# Side-chain edits in a minibinder against a bacterial 5'-deoxynucleotidase

The starting design is an 85-residue minibinder that rests its first and fourth helices against a bacterial 5'-deoxynucleotidase.

Target: MDRIAEFLFEAMLLKRIHRTGYQFLGPGKESVAEHTFGVLCIAWTLAELSPHAKKGRLLAMCLFHDLPEARMGDLNAVQKQYVAANEKLAVEHMARGLPFGSDIQELIDEFNARETLEARLANDADQLAFLLDLKSLSDMGYAAPEKWAGHVKARLKTDAGISLAQSIEETEWDSWWLKIFIDSSGGLQ

Starting design: SSEKRQSGEIVKKRLMEKLGLSEEEAAEVVEEARRIAVKKLGLEYDPEKDLDEDVEEFGESPLIFFAHYTQALITALFRFLAEKS

Computed backbone of the complex, before any changes:
Amino acid sequence: MDRIAEFLFEAMLLKRIHRTGYQFLGPGKESVAEHTFGVLCIAWTLAELSPHAKKGRLLAMCLFHDLPEARMGDLNAVQKQYVAANEKLAVEHMARGLPFGSDIQELIDEFNARETLEARLANDADQLAFLLDLKSLSDMGYAAPEKWAGHVKARLKTDAGISLAQSIEETEWDSWWLKIFIDSSGGLQ
Amino acid sequence: SSEKRQSGEIVKKRLMEKLGLSEEEAAEVVEEARRIAVKKLGLEYDPEKDLDEDVEEFGESPLIFFAHYTQALITALFRFLAEKS
Repeated sequence: MDRIAEFLFEAMLLKRIHRTGYQFLGPGKESVAEHTFGVLCIAWTLAELSPHAKKGRLLAMCLFHDLPEARMGDLNAVQKQYVAANEKLAVEHMARGLPFGSDIQELIDEFNARETLEARLANDADQLAFLLDLKSLSDMGYAAPEKWAGHVKARLKTDAGISLAQSIEETEWDSWWLKIFIDSSGGLQ
Repeated sequence: SSEKRQSGEIVKKRLMEKLGLSEEEAAEVVEEARRIAVKKLGLEYDPEKDLDEDVEEFGESPLIFFAHYTQALITALFRFLAEKS
């Protein structure tokens, strides 16, 4: 029971660990936990678009995929050219003494391998979270995101992920809430 | 950046085109949303500045600023509608 509580304190640190991937788009303060929430929302959608996917396993994989960053921090693509984190050791130490530790290790290993349908969908959920951010910036007049959107789309691994990316790019950032007022405008004179 | 982002003009155009607001009405909503957002973020509202300058003064992620500005737009639109009814 004490080891499980330790694990929970470790997981909550993700609320304080900042993502580094937006540094080249401007200053950013998205935490790993905030990113994970967005990925889970997208993973739910991808699971609904992929009826053969094991939804529970997909969501669990997405929930835990960045958990090792509690020990390693978040390294962006540039940093990874110069720094090699020992993720295997971090996951082993995190899992040690937990009754469900081997399950977490398997989920992270499966995510990193990107071979199963669920791992490929989890990859796409992670990429689409970034695409949503790029689309939001583009819709507000930032020009630089178009190149990065191309790179994101090139990394998608599933038909569901590709279809959702197209829908994201065709949807304006304000359309979901602007509709509240469109139906009312005829009566507002 | 000093490039021509013009986020405030983009929003104003969207309000005019989608909601049928006049230019004055859309500008009023854009400015009210600026007041709400900068206050919530601990910044000073300056009528001589625009939305892009607010984002620059905020000094953090534009995505965070625009998330708060979206909430402010929704609030400003409800206030605008309440005043017209």

The binder's first helix meets target Met140 and the stretch from Glu172 to Ile182. Its fourth helix runs along a largely hydrophobic surface that includes target Leu137, Met140, Tyr142, Trp177 and Phe181, and binder Glu60 forms a salt bridge with target Lys29. All structures and effects on binding are computed estimates, not measurements. Each variant is made from, and compared with, the working design, the best one so far.

## Methionine in place of Phe66

Binder Phe66, in the fourth helix, packs against target Met140 and Tyr142. Taken alone, the methionine variant is predicted to bind less tightly, and it is set aside. No reliable pose emerges, so it is only a guess that this interface needs the rigid ring for support.

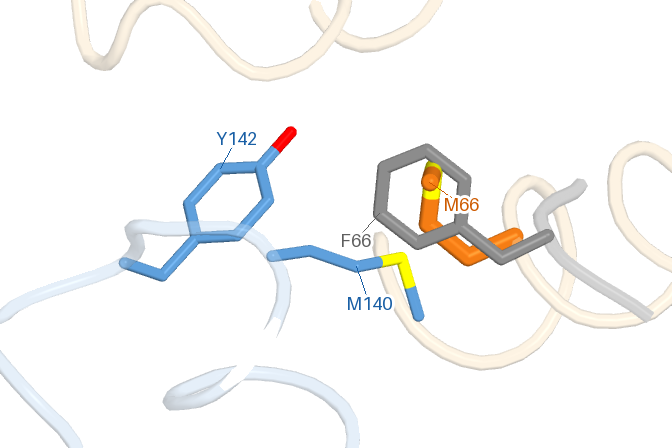
Methionine (orange) in place of binder Phe66 (gray), with target Met140 and Tyr142 (blue). Here and below, any dashes link polar atoms that lie close in one sampled model; the discussion ignores those that don't recur across predictions.

## Phenylalanine in place of Ile74

Further along that helix, Ile74 lies against target Trp177. Once phenylalanine is in place, the binder is expected to bind far more loosely, so isoleucine stays. The pose is again uncertain, but an aromatic ring may be too bulky for the space beside the tryptophan.

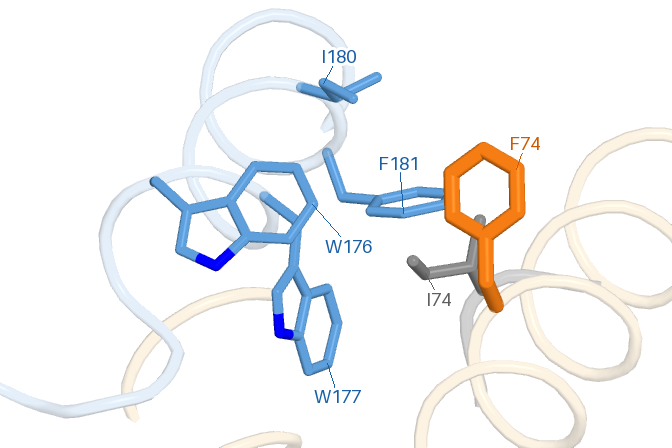
Phenylalanine in place of Ile74, with target Trp176, Trp177, Ile180 and Phe181.

## Methionine in place of Leu77

Leu77, also in the fourth helix, touches target Phe181. Due to this edit, the modelled interaction is reinforced, and the variant becomes the working design. Met77 keeps that contact, while binder Phe66 gains target Leu137 and the Glu60 salt bridge is lost. The flexible, unbranched side chain may fit the ring more comfortably and let the helix settle.

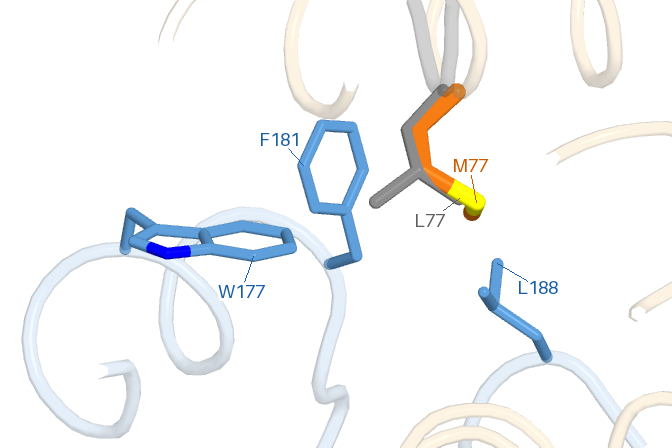
Methionine in place of Leu77, with target Trp177, Phe181 and Leu188.

## Leucine in place of Phe78

The neighboring Phe78 also meets target Phe181. If we introduce leucine, predicted binding holds steady, and the working design is unchanged. Leu78 still packs against Phe181, suggesting that an aromatic pairing is unnecessary.

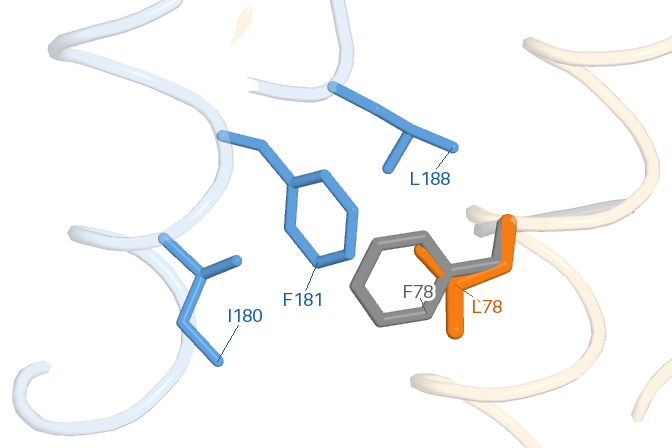
Leucine in place of Phe78, with target Ile180, Phe181 and Leu188.

## Serine in place of Phe78

Here a small polar group replaces the same ring beside target Phe181. The serine variant may well bind as tightly as the working design, which keeps Phe78. Ser78 only grazes Phe181, and binder Glu60 regains its salt bridge. Together with the leucine result, this suggests that position 78 contributes little.

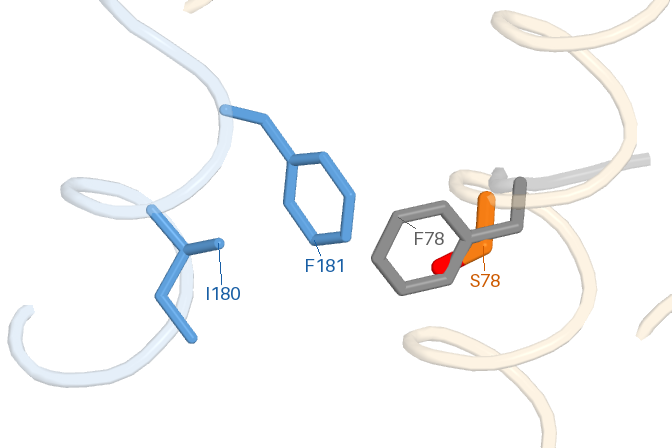
Serine in place of Phe78, with target Ile180 and Phe181.

## Methionine in place of Lys4

Lys4, in the binder's N-terminal loop, has no lasting contact with the target. With methionine there, the binder is predicted to bind as before, and the edit is dropped. Met4 finds no steady partner either, which probably explains the result. Binder Phe66 loses target Leu137 at no evident cost.

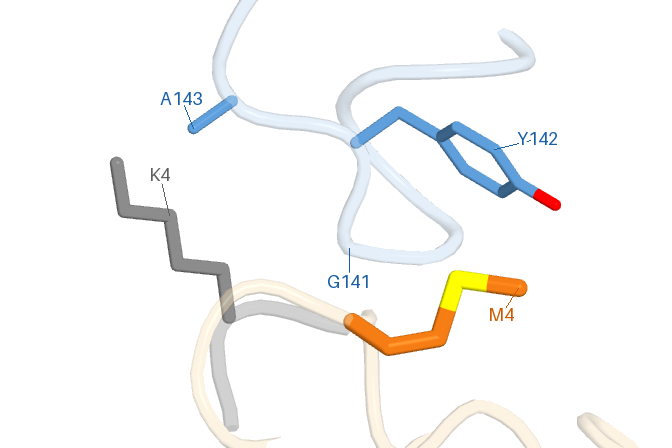
Methionine in place of Lys4, with target Gly141, Tyr142 and Ala143.

## Methionine in place of Phe66, with Met77 present

In the working design, Phe66 now touches target Leu137 as well as Met140 and Tyr142. Under this edit, the computed interaction is essentially undisturbed, and phenylalanine is retained. Met66 reaches only Met140. Since the same edit fared worse in the starting design, Met77 may make the interface less dependent on the ring.

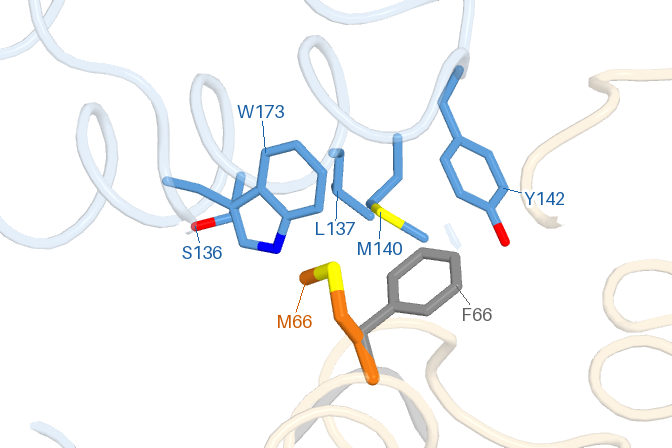
Methionine in place of Phe66, with target Leu137, Met140 and Tyr142.

## Leucine in place of Ser7

Ser7, in the first helix, makes a hydrogen bond to the backbone of target Met140. If we introduce leucine, we expect steady binding, and the variant is not carried forward. Leu7 packs against Met140, but binder Val11 loses that residue and binder Phe66 loses target Leu137. The new packing may simply offset what is given up.

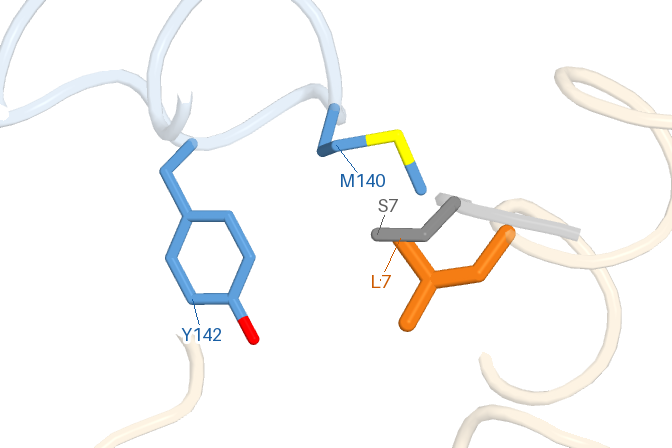
Leucine in place of Ser7, with target Met140 and Tyr142.

## Tyrosine in place of Ile74

This edit puts a phenolic ring where Ile74 meets target Trp177. Taken alone, the variant is predicted to bind far less tightly, and it is discarded. Yet Tyr74 touches target Trp176, Trp177 and Phe181, and binder Arg14 adds packing against target Asp174. As with phenylalanine, the ring probably crowds the site, so broader contact need not mean a better fit.

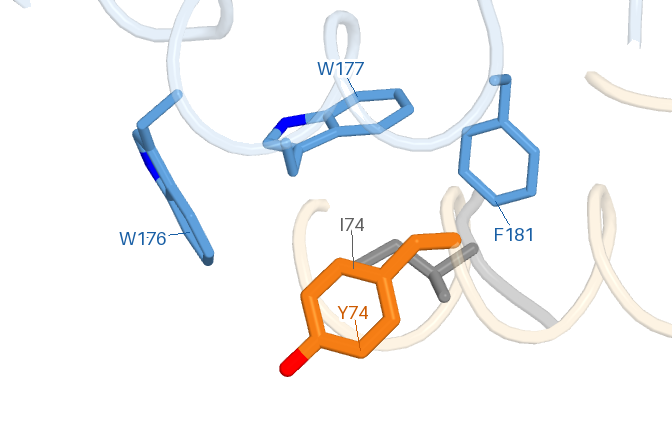
Tyrosine in place of Ile74, with target Trp176, Trp177 and Phe181.

## Lysine in place of Arg14

Arg14, in the first helix, packs against Glu172 and forms a salt bridge with Asp174, both in a target loop. Once lysine is in place, modelled binding is looser, so arginine stays. Lys14 forms salt bridges with both acidic residues and packs against Asp174. Charge alone therefore seems insufficient, and arginine's broad, flat guanidinium group may suit the loop better.

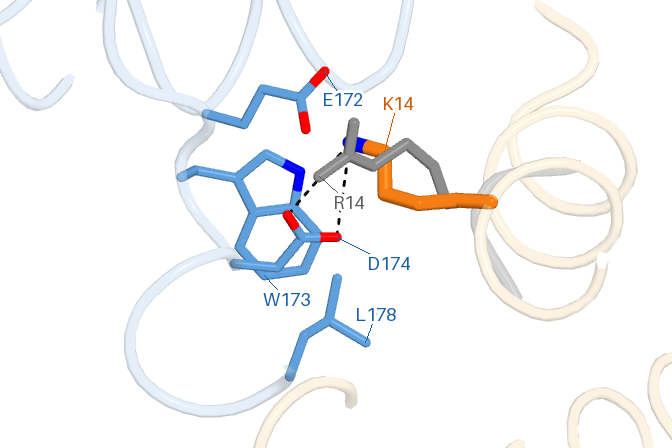
Lysine in place of Arg14, with target Glu172, Trp173, Asp174 and Leu178.

## Arginine in place of Leu81

Leu81, near the end of the fourth helix, contacts target Phe181 and Leu188. Due to the arginine, the predicted interaction is strengthened, and the edit joins Met77 in the working design. Arg81 donates a hydrogen bond to the backbone of Phe181. Binder Phe78 gains target Ile180, while binder Phe66 loses target Leu137. A long polar side chain may suit this edge of the interface better than a hydrophobic one.

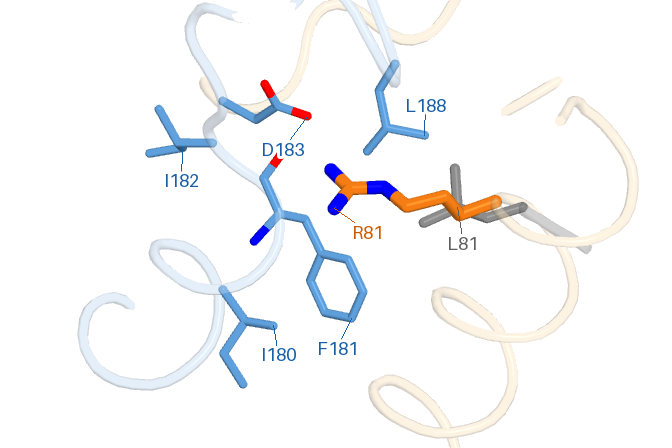
Arginine in place of Leu81, with target Ile180, Phe181 and Leu188.

## Serine in place of Leu73

Leu73, in the fourth helix, rests on target Trp177. If we introduce serine, the prediction is tighter binding, and this edit is also carried forward. Ser73 still touches Trp177, so the contacts do not explain the gain. One possibility is that a smaller side chain lets the helix sit more easily against the indole ring.

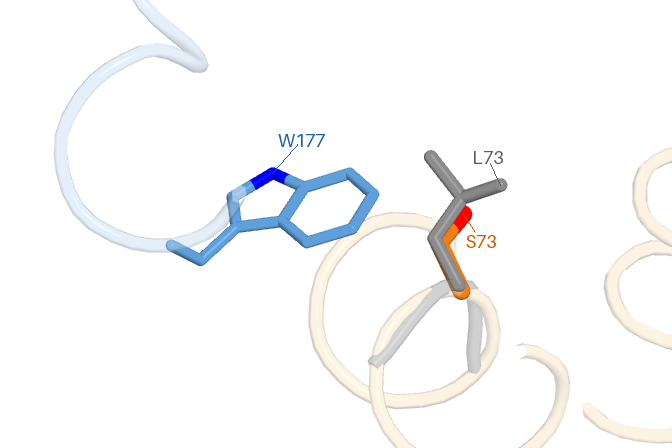
Serine in place of Leu73, with target Trp177.

## Histidine in place of Arg14

Arg14 now lies along target Glu172, Trp173, Asp174 and Leu178, with its salt bridge to Asp174 intact. The histidine variant is expected to bind far less tightly and is set aside. His14 touches Leu178 and makes a hydrogen bond to Asp174. Binder Lys18 pairs with target Glu172, but binder Ile10 loses target Met140. Shorter and mostly neutral, histidine probably supplies neither the reach nor the charge of arginine.

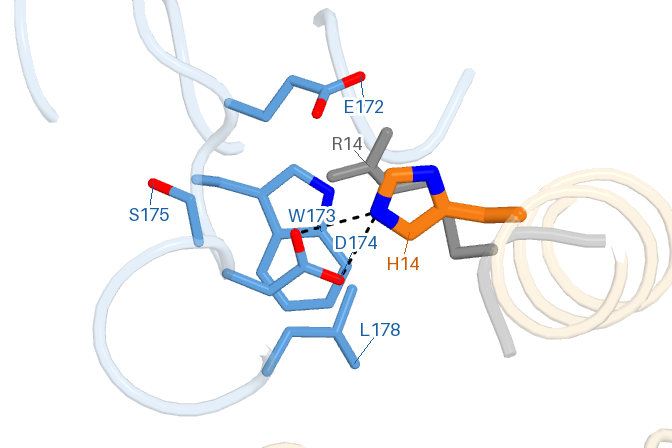
Histidine in place of Arg14, with target Glu172, Trp173, Asp174 and Leu178.

## Glutamine in place of Arg81

In the current working design, Arg81 only brushes target Phe181. With glutamine there, the binder is predicted to bind as before, and arginine is kept. Gln81 packs against Phe181, which suggests that neither the positive charge nor the backbone hydrogen bond seen earlier is essential.

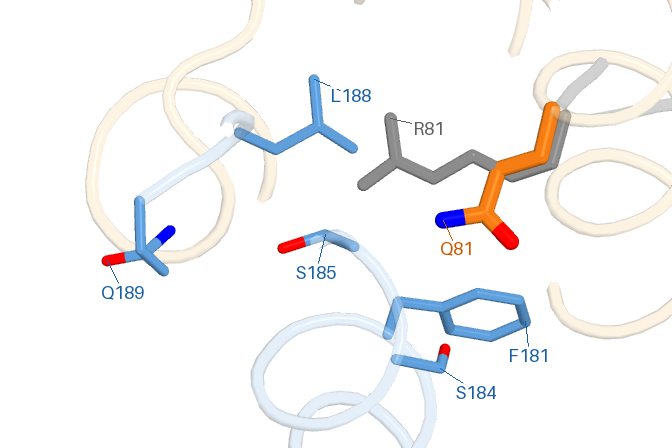
Glutamine in place of Arg81, with target Phe181, Ser184, Ser185 and Leu188.

## Serine in place of Arg14

This edit shortens the side chain that spans target Glu172 to Asp174 and reaches Leu178. Due to the serine, the computed interaction is severely undermined, and Arg14 remains. Ser14 makes only a hydrogen bond to Asp174, and binder Lys18 again pairs with target Glu172. These contacts apparently cannot replace arginine's combination of charge and packing.

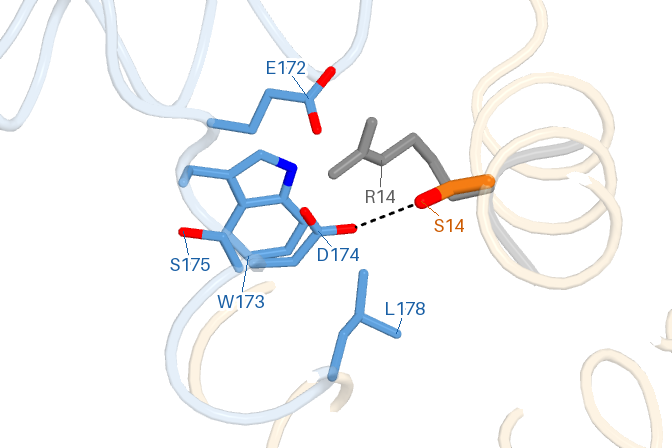
Serine in place of Arg14, with target Glu172, Trp173, Asp174 and Leu178.

## The final design and what the target favors

The best design overall carries Ser73, Met77 and Arg81. It has a confidently modelled interface and is predicted to bind far better than the starting design.

Final design: SSEKRQSGEIVKKRLMEKLGLSEEEAAEVVEEARRIAVKKLGLEYDPEKDLDEDVEEFGESPLIFFAHYTQASITAMFRFRAEKS

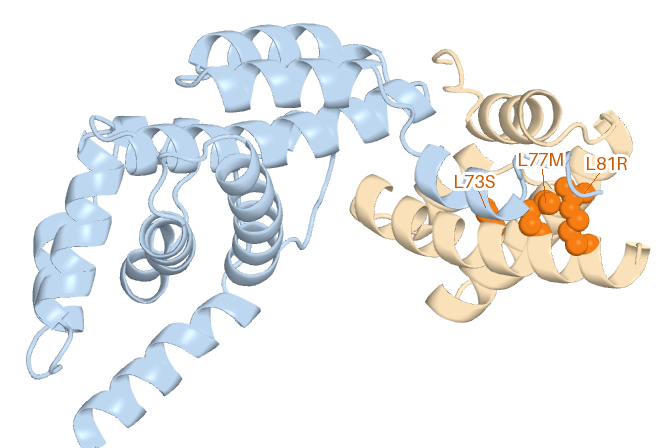
The final complex, with the target pale blue, the binder pale orange and the side chains that differ from the start as orange spheres.

The predictions favor arginine at binder position 14, lying along the target's acidic loop and paired with Asp174. Against target Trp177 and Phe181, they favor modest bulk: serine at 73, compact isoleucine at 74 and flexible methionine at 77. At the edge, position 81 appears to prefer a polar side chain, with arginine and glutamine about equal.

Binder Phe66 covers target Met140 and Tyr142 and is the safer choice there, although methionine is tolerated once Met77 is present. Binder Leu19 and Leu63 also provide hydrophobic packing but remain untested, while positions 4, 7 and 78 accept the edits tried. The predictions argue most strongly against aromatic rings at 74 and against replacing Arg14, especially with a short or uncharged side chain.